An isoleucine lies among small alanines on one helix of the target, an HPt domain-containing protein from Sphingomonadales. Together they form a nonpolar patch, with arginines toward one end and aspartates toward the other. The binder modelled against this site is a nanobody.

Target sequence, possibly one domain of the protein: MDDRLAHLRARFIARCRAELAIIEADDISDQDLQHIVHRIAGMAGTVGLKELGIAAAHLEEALRRGDRIAATRLAFLEALRTITSDNS

Starting nanobody: EVQLLESGGGEVQPGGSLRLSCAASGFTGDIKTMSWYRQAPGKQREWVSTITRGGITFYAESVKGRFTISRDNAKNTLYLQMSSLRAEDTAVYYCATGKGYSPLGEEEDVDYWGQGTLVTVKP

The predicted pose of the binder on its target:
Amino acid sequence: MDDRLAHLRARFIARCRAELAIIEADDISDQDLQHIVHRIAGMAGTVGLKELGIAAAHLEEALRRGDRIAATRLAFLEALRTITSDNS
Amino acid sequence: EVQLLESGGGEVQPGGSLRLSCAASGFTGDIKTMSWYRQAPGKQREWVSTITRGGITFYAESVKGRFTISRDNAKNTLYLQMSSLRAEDTAVYYCATGKGYSPLGEEEDVDYWGQGTLVTVKP
């Protein structure tokens, strides 16, 4: 059971790394970002990435309200960079 | 109607090269990601590579450094340049696309598949 969770977490992180690259290329709309953020907010807690999940939920709400998007986006990207850091 | 049509498959010797194409038609909006998958006889279909509309590329480890994905947005055509081919690359290769961003080949995100084109690398 623990190795199944570890595999799920590794695949989640790999997708997050790819999504970070897409977001940093700065060629997506707020709507596209909303879809990415929604997926991450929904899954991060399951795989034990609580800080990322909180940051994603804050950005998701900011995108929905049209308020504080820049600040919450920065916090979300920092959380993404933290969990996707390459040690190699 | 939406269609994906692969071409370029064939037989090749080990170490050889092939270029696959996938023509996309019938789409009414931006195709955000396009991907290649492959299925060897008796195996599960596996993701090979993805390219975004903006040109960002992703590769499975098994093909990294040997395969190059590209796309021509004006022609709505996806390419896979394959080099240093090995026997384990023998498979039917499929073009795929779907809604949103699916950078690492999540099959549940695929809405449209092509018919496939066979690549055979002789032993």

All structures and binding effects described here come from computation, and none has been measured. Residues are numbered sequentially along each chain, without an antibody numbering scheme. Every change is in the binder, and each mutant is compared with the parent, the best design so far. Changes carry forward only when a mutant becomes the parent.

What does Phe58→Met do in CDR2?

Prediction: The change is predicted to impair binding. Phe58 rests against target Ala18 and Ile22, whereas the mutant cannot be placed reliably on the target. Methionine is also nonpolar, but its flexible chain may cover this patch less well than a flat ring.

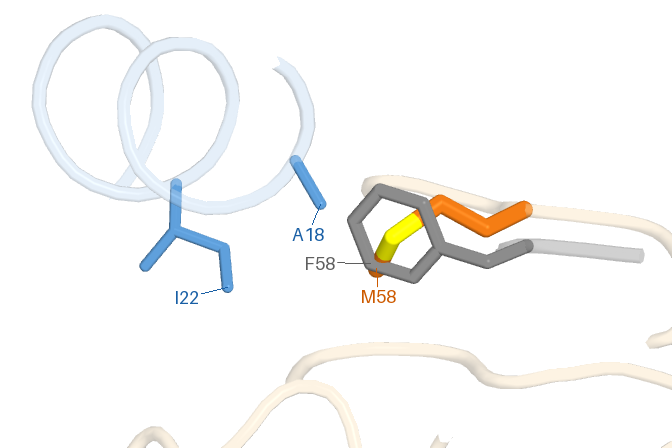
Phe58→Met, with the old side chain in gray, the new one in orange, and target Ala18 and Ile22 in blue. Dashes in these pictures mark polar contacts in a single prediction; a bond that most other predictions lack is treated as absent in the text.

How does Thr52→Ile, also in CDR2, fare?

Prediction: Weaker binding is expected. Thr52 touches target Ile22, and with isoleucine no dependable complex emerges. Although the neighbor is nonpolar, the added bulk or the loss of the hydroxyl may be unwelcome.

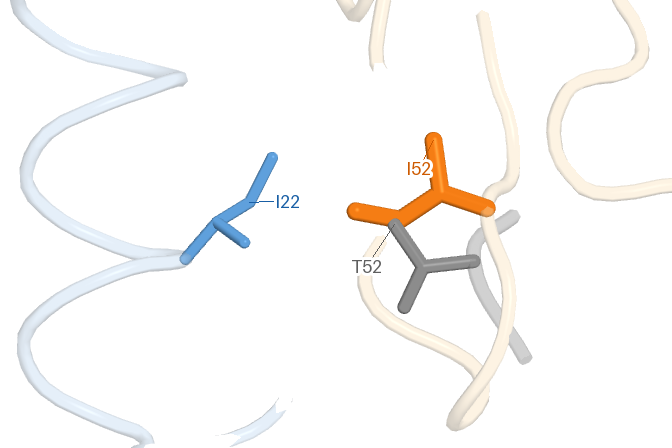
Thr52→Ile beside target Ile22.

What follows from Asp109→Trp in CDR3?

Prediction: Modelled binding is impaired. Asp109 forms a salt bridge with target Arg15, which a neutral tryptophan cannot reproduce. That loss is a plausible cause, though the mutant's own contacts are uncertain.

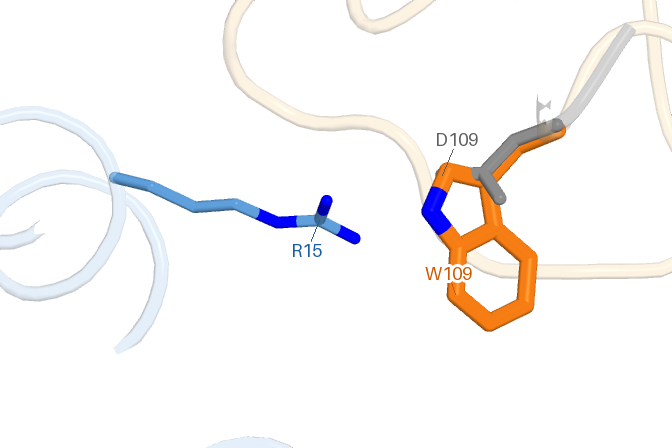
Asp109→Trp near target Arg15, with the mutant laid onto the parent's pose.

What happens with Phe58→Leu?

Prediction: Leucine is predicted to impair binding, and the mutant has no well-defined position on the target. A shorter, branched side chain probably cannot match the ring's fit over target Ala18 and Ile22.

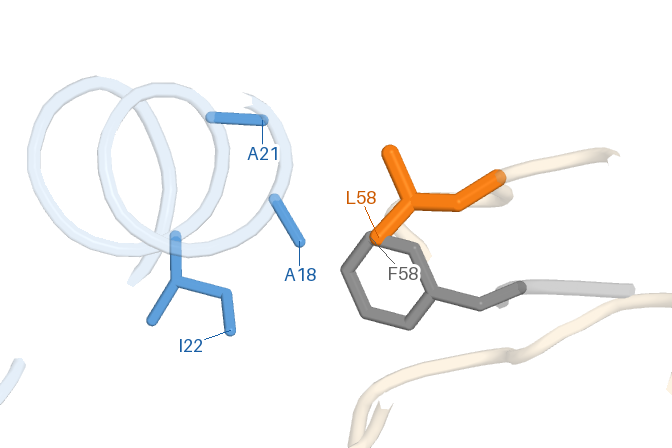
Phe58→Leu with target Ala18, Ala21 and Ile22.

How does Tyr101→Asn in CDR3 affect binding?

Prediction: It is expected to impair binding. Tyr101 lies against target Ile22, Ile28 and Asp32, while its backbone hydrogen-bonds to target Arg15. The mutant's arrangement is unresolved, but small, polar asparagine seems unlikely to span that surface.

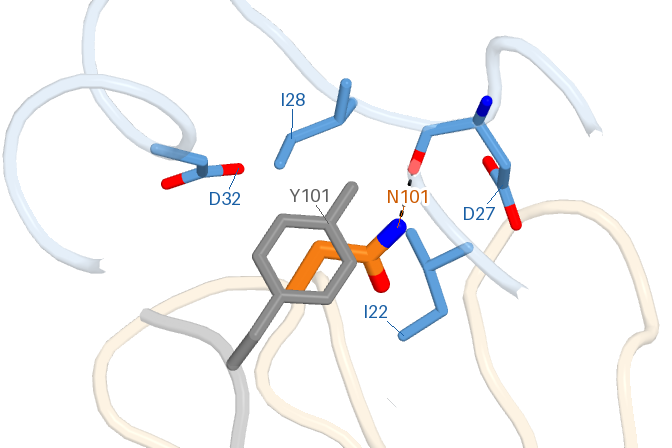
Tyr101→Asn among target Ile22, Asp27, Ile28 and Asp32.

What does Gly54→Arg do in CDR2?

Prediction: This change is predicted to improve binding. Glycine makes no lasting contact, whereas arginine reaches target Asp26. Its positive charge plausibly suits this acidic loop, which also holds Asp27. The mutant becomes the parent.

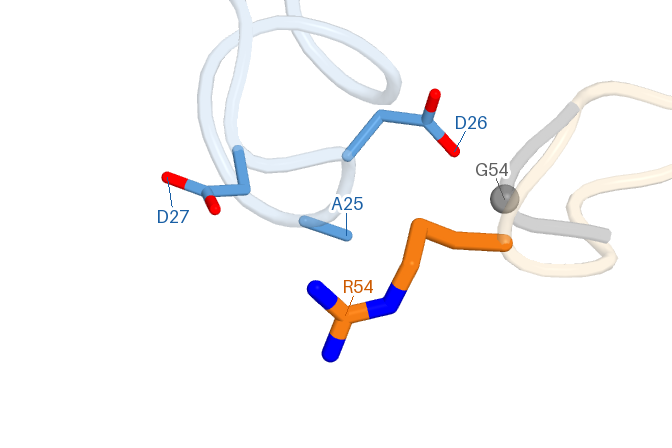
Gly54→Arg beside target Ala25, Asp26 and Asp27.

What comes of pairing Gly55→Arg with Phe58→His in CDR2?

Prediction: The pair is predicted to impair binding greatly. Gly55 has no regular partner, Phe58 covers target Ala18 and Ile22, and the mutant cannot be positioned with confidence. Polar histidine may suit that patch poorly, but neither change is tested alone.

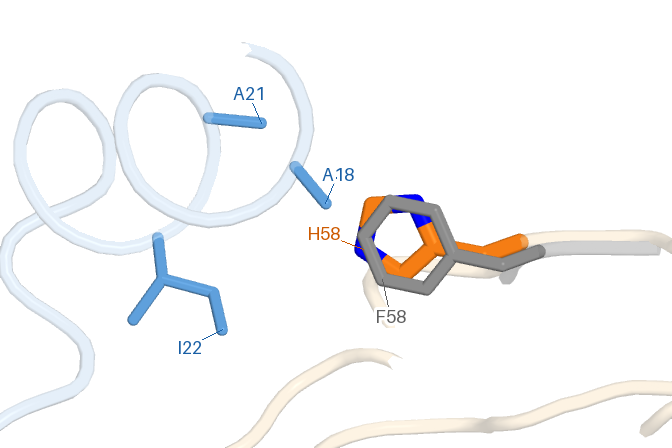
Phe58→His with target Ala18, Ala21 and Ile22.

How do Phe58→Tyr and Tyr101→Leu fare together?

Prediction: Computed binding falls sharply, and no reliable complex remains. Both original rings touch target Ile22, and in this parent Tyr101 also hydrogen-bonds to target Asp26. Leucine's side chain cannot make that bond, although either change could be responsible.

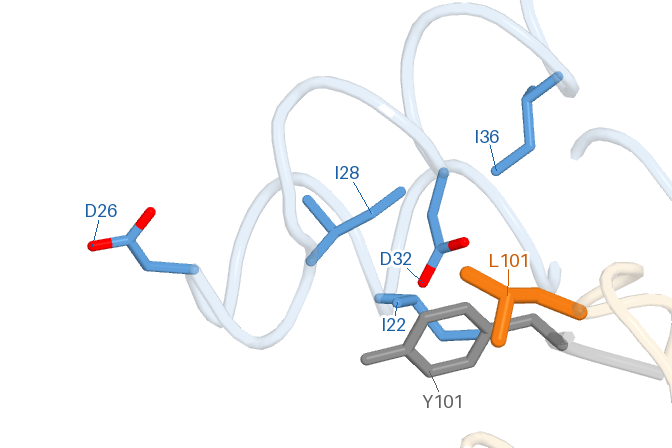
Tyr101→Leu among target Ile22, Asp26, Ile28, Asp32 and Ile36.

What about Phe58→Tyr alone?

Prediction: By itself, it is predicted to impair binding severely. Tyrosine adds only a hydroxyl to the ring that meets target Ala18 and Ile22, yet the mutant's placement becomes uncertain. The position may lack room or a polar partner for that group.

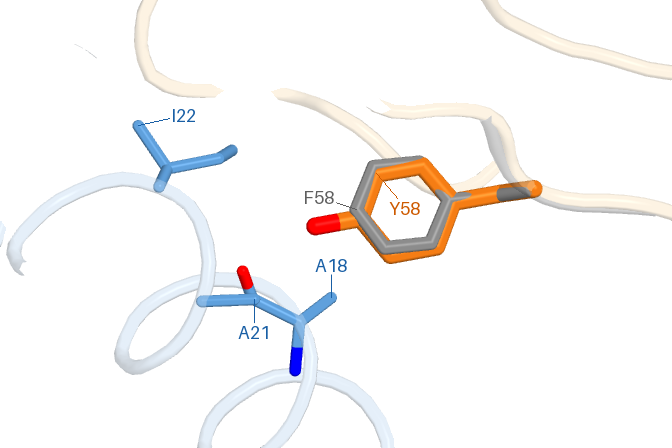
Phe58→Tyr laid onto the parent's pose, near target Ala18, Ala21 and Ile22.

What is the effect of Arg53→Ser in CDR2?

Prediction: Much weaker binding is expected. Arg53 hydrogen-bonds to the backbone of target Asp27. Serine is probably too short to do so, and it removes a positive charge near the acidic loop. Its own contacts cannot be assigned.

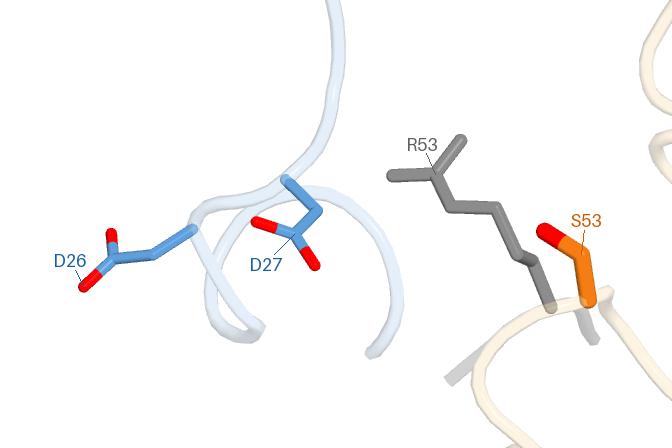
Arg53→Ser beside target Asp26 and Asp27.

What happens when Ile56→Met in CDR2 accompanies Pro103→Glu in CDR3?

Prediction: Together they are predicted to impair binding strongly. Ile56 meets target Ala25 and Asp26, and Pro103 meets target Ala18 and Ile22, but the mutant yields no trustworthy arrangement. Glutamate may loosen the loop and bring charge onto nonpolar surface, though methionine could also contribute.

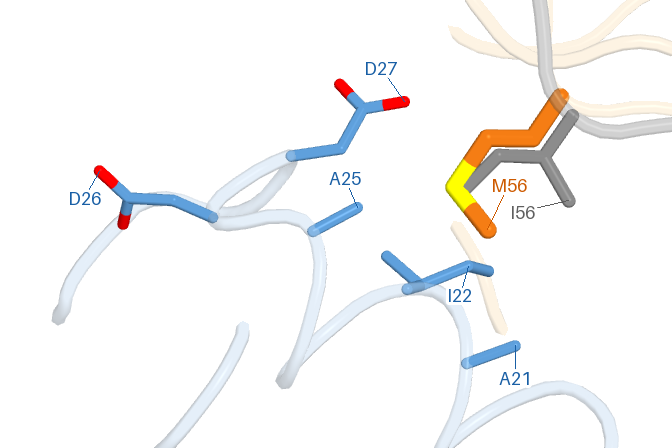
Ile56→Met with target Ala21, Ile22, Ala25, Asp26 and Asp27.

How does Glu106→Leu in CDR3 turn out?

Prediction: Modelled binding is greatly impaired. In this parent, Glu106 forms a salt bridge with target Arg11. The leucine mutant has no clear docking position, which suggests that negative charge matters at this end of the site.

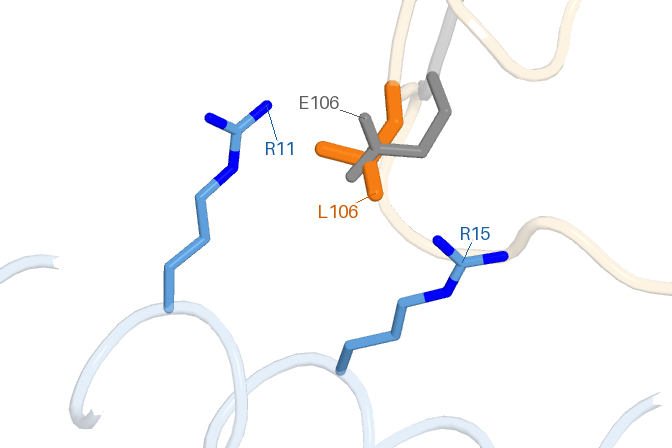
Glu106→Leu near target Arg11 and Arg15.

What follows from Gly100→Tyr in CDR3?

Prediction: Tyrosine is predicted to improve binding greatly. Where glycine has no consistent contact, the new ring lies against target His35, and binder Pro103 gains a contact with target Arg15. Aromatic packing against the histidine probably extends the interface. This mutant, which retains Arg54, becomes the parent.

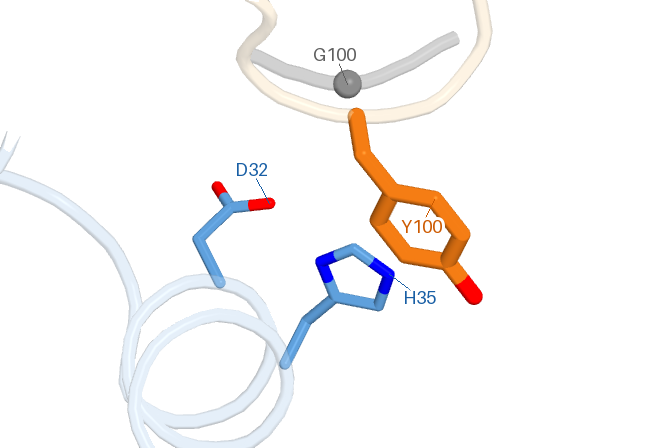
Gly100→Tyr with target Asp32 and His35.

What does Phe58→Ile do in this parent?

Prediction: A large loss of binding is expected. Phe58 still covers target Ala18 and Ile22, while the mutant's contacts are undetermined. As with methionine and leucine, nonpolar character without the ring's shape appears insufficient.

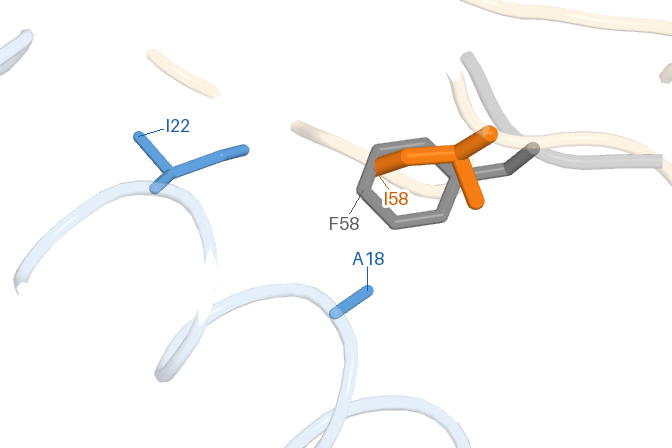
Phe58→Ile beside target Ala18 and Ile22.

How does Tyr101→Asn fare with Tyr100 next to it?

Prediction: It is predicted to impair binding severely. Tyr101 touches target Ile22, Asp26, Ile28 and Asp32 and hydrogen-bonds to Arg15 and Asp26. Asparagine holds none of these contacts steadily, and binder Pro103 loses target Arg15. The neighboring tyrosine apparently cannot compensate.

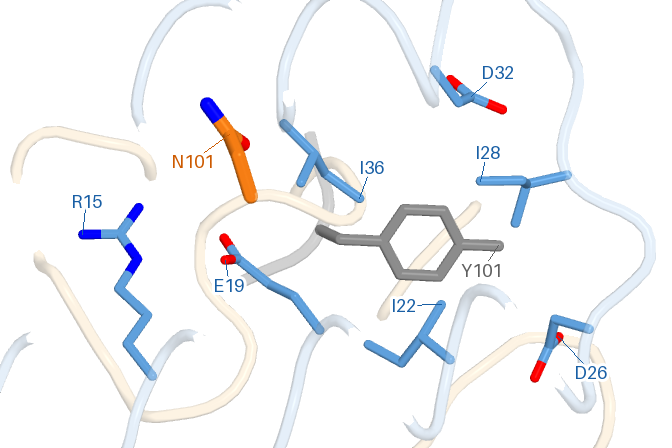
Tyr101→Asn amid target residues including Arg15, Ile22, Asp26, Ile28 and Asp32.

What comes of combining Lys32→Arg in CDR1 with Ile56→Leu?

Prediction: The combination is expected to improve binding. Arg32 keeps the salt bridge to target Asp32 and also nestles against it. Residue 56 shifts from target Ala25 and Asp26 to Ala21 and Ile22, plausibly better company for a nonpolar side chain. The backbone of binder Arg53 also gains a hydrogen bond to target Asp26. Neither change can be credited separately, and both enter the new parent.

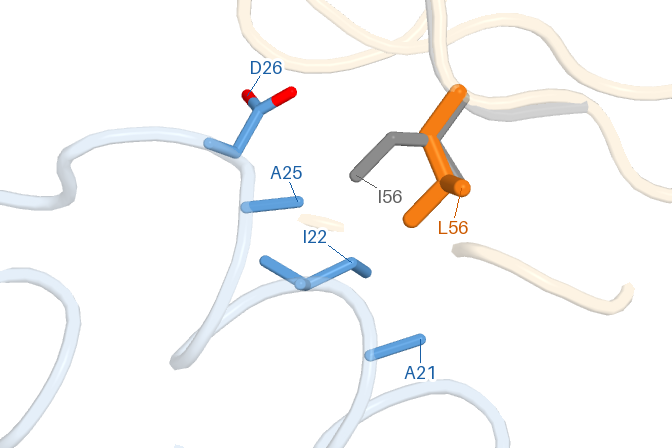
Ile56→Leu with target Ala21, Ile22, Ala25 and Asp26.

What is the effect of Gly105→Asn in CDR3?

Prediction: Computed binding drops steeply. Glycine has no stable contact, and asparagine only grazes target Arg15. Binder Pro103 gains contact with target Glu19, but binder Arg53 loses its hydrogen bonds to target Asp26, and Tyr101 its backbone bond to target Arg15. Glycine may allow a loop shape that seats the wider interface.

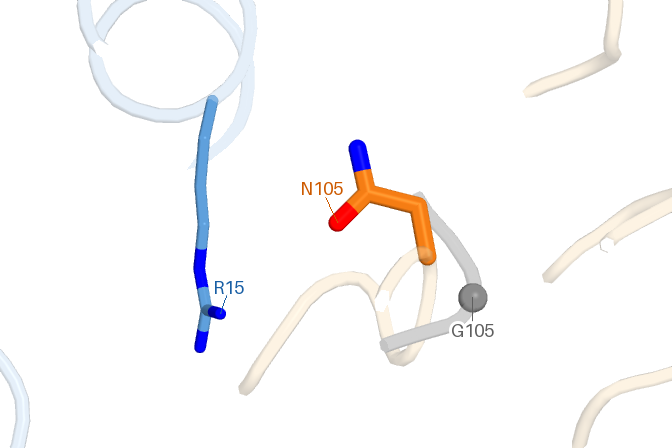
Gly105→Asn near target Arg15.

How do Tyr101→Lys and Pro103→Val act together?

Prediction: They are predicted to impair binding greatly. Lys101 keeps only the backbone bond to target Arg15, and Val103 touches target Ile22 but no longer Ala18. Binder Tyr100 leaves target His35 for Ile22 and Asp26, perhaps filling the vacated space. Binder Thr52 and Leu104 lose target Ile22 and Ala14, respectively. Each change's share is unknown.

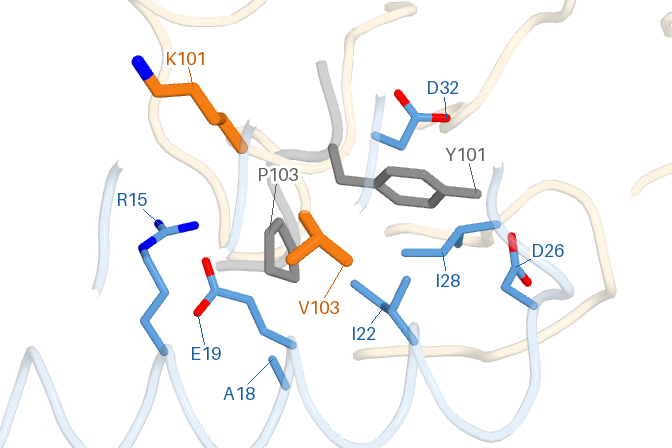
Tyr101→Lys and Pro103→Val amid target residues including Arg15, Ala18, Ile22 and Asp26.

What happens with Arg32→Pro?

Prediction: Binding is expected to be far weaker. Arg32 packs and pairs its charge with target Asp32, whereas the mutant has no credible bound arrangement. Proline cannot form the salt bridge and may also distort CDR1.

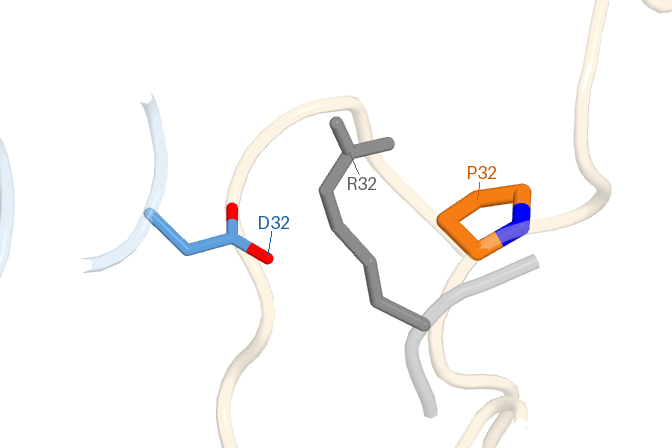
Arg32→Pro beside target Asp32.

The best design overall carries Lys32→Arg, Gly54→Arg, Ile56→Leu and Gly100→Tyr. It is predicted to bind far better than the starting nanobody, and its interface is modelled with confidence.

Final nanobody: EVQLLESGGGEVQPGGSLRLSCAASGFTGDIRTMSWYRQAPGKQREWVSTITRRGLTFYAESVKGRFTISRDNAKNTLYLQMSSLRAEDTAVYYCATGKYYSPLGEEEDVDYWGQGTLVTVKP

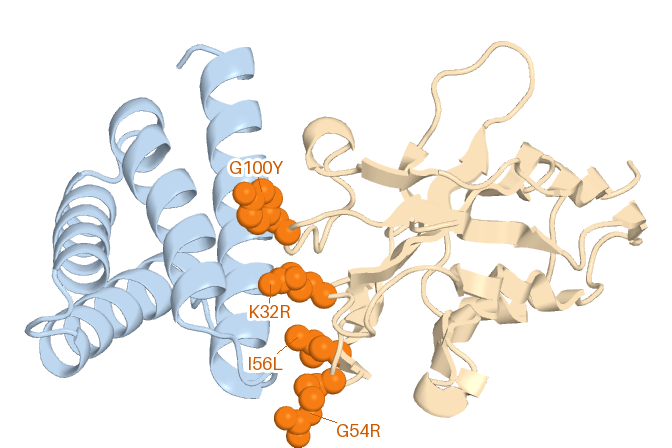
The final complex, with the target in pale blue, the binder in pale orange, and side chains that differ from the start as orange spheres.

At the center of this site, the predictions favor closely fitted cover for target Ala18, Ala21 and Ile22, supplied by binder Thr52, Leu56, Phe58, Tyr101 and Pro103. Position 58 prefers phenylalanine to every alternative tried, even tyrosine. Position 101 favors tyrosine, which combines broad packing with a hydrogen bond to target Asp26, and position 52 favors threonine over bulkier isoleucine.

Around that center, the predictions favor complementary charge. Binder Arg53 and Arg54 engage target Asp26 and Asp27, a positive residue at binder position 32 pairs with target Asp32, and binder Glu106 and Asp109 face the target's arginines. Tyrosine at binder position 100 adds contact with target His35. The changes to avoid are those that remove these charges, replace the rings at 58 or 101, or put asparagine in place of Gly105, which seems to matter without steadily touching the target.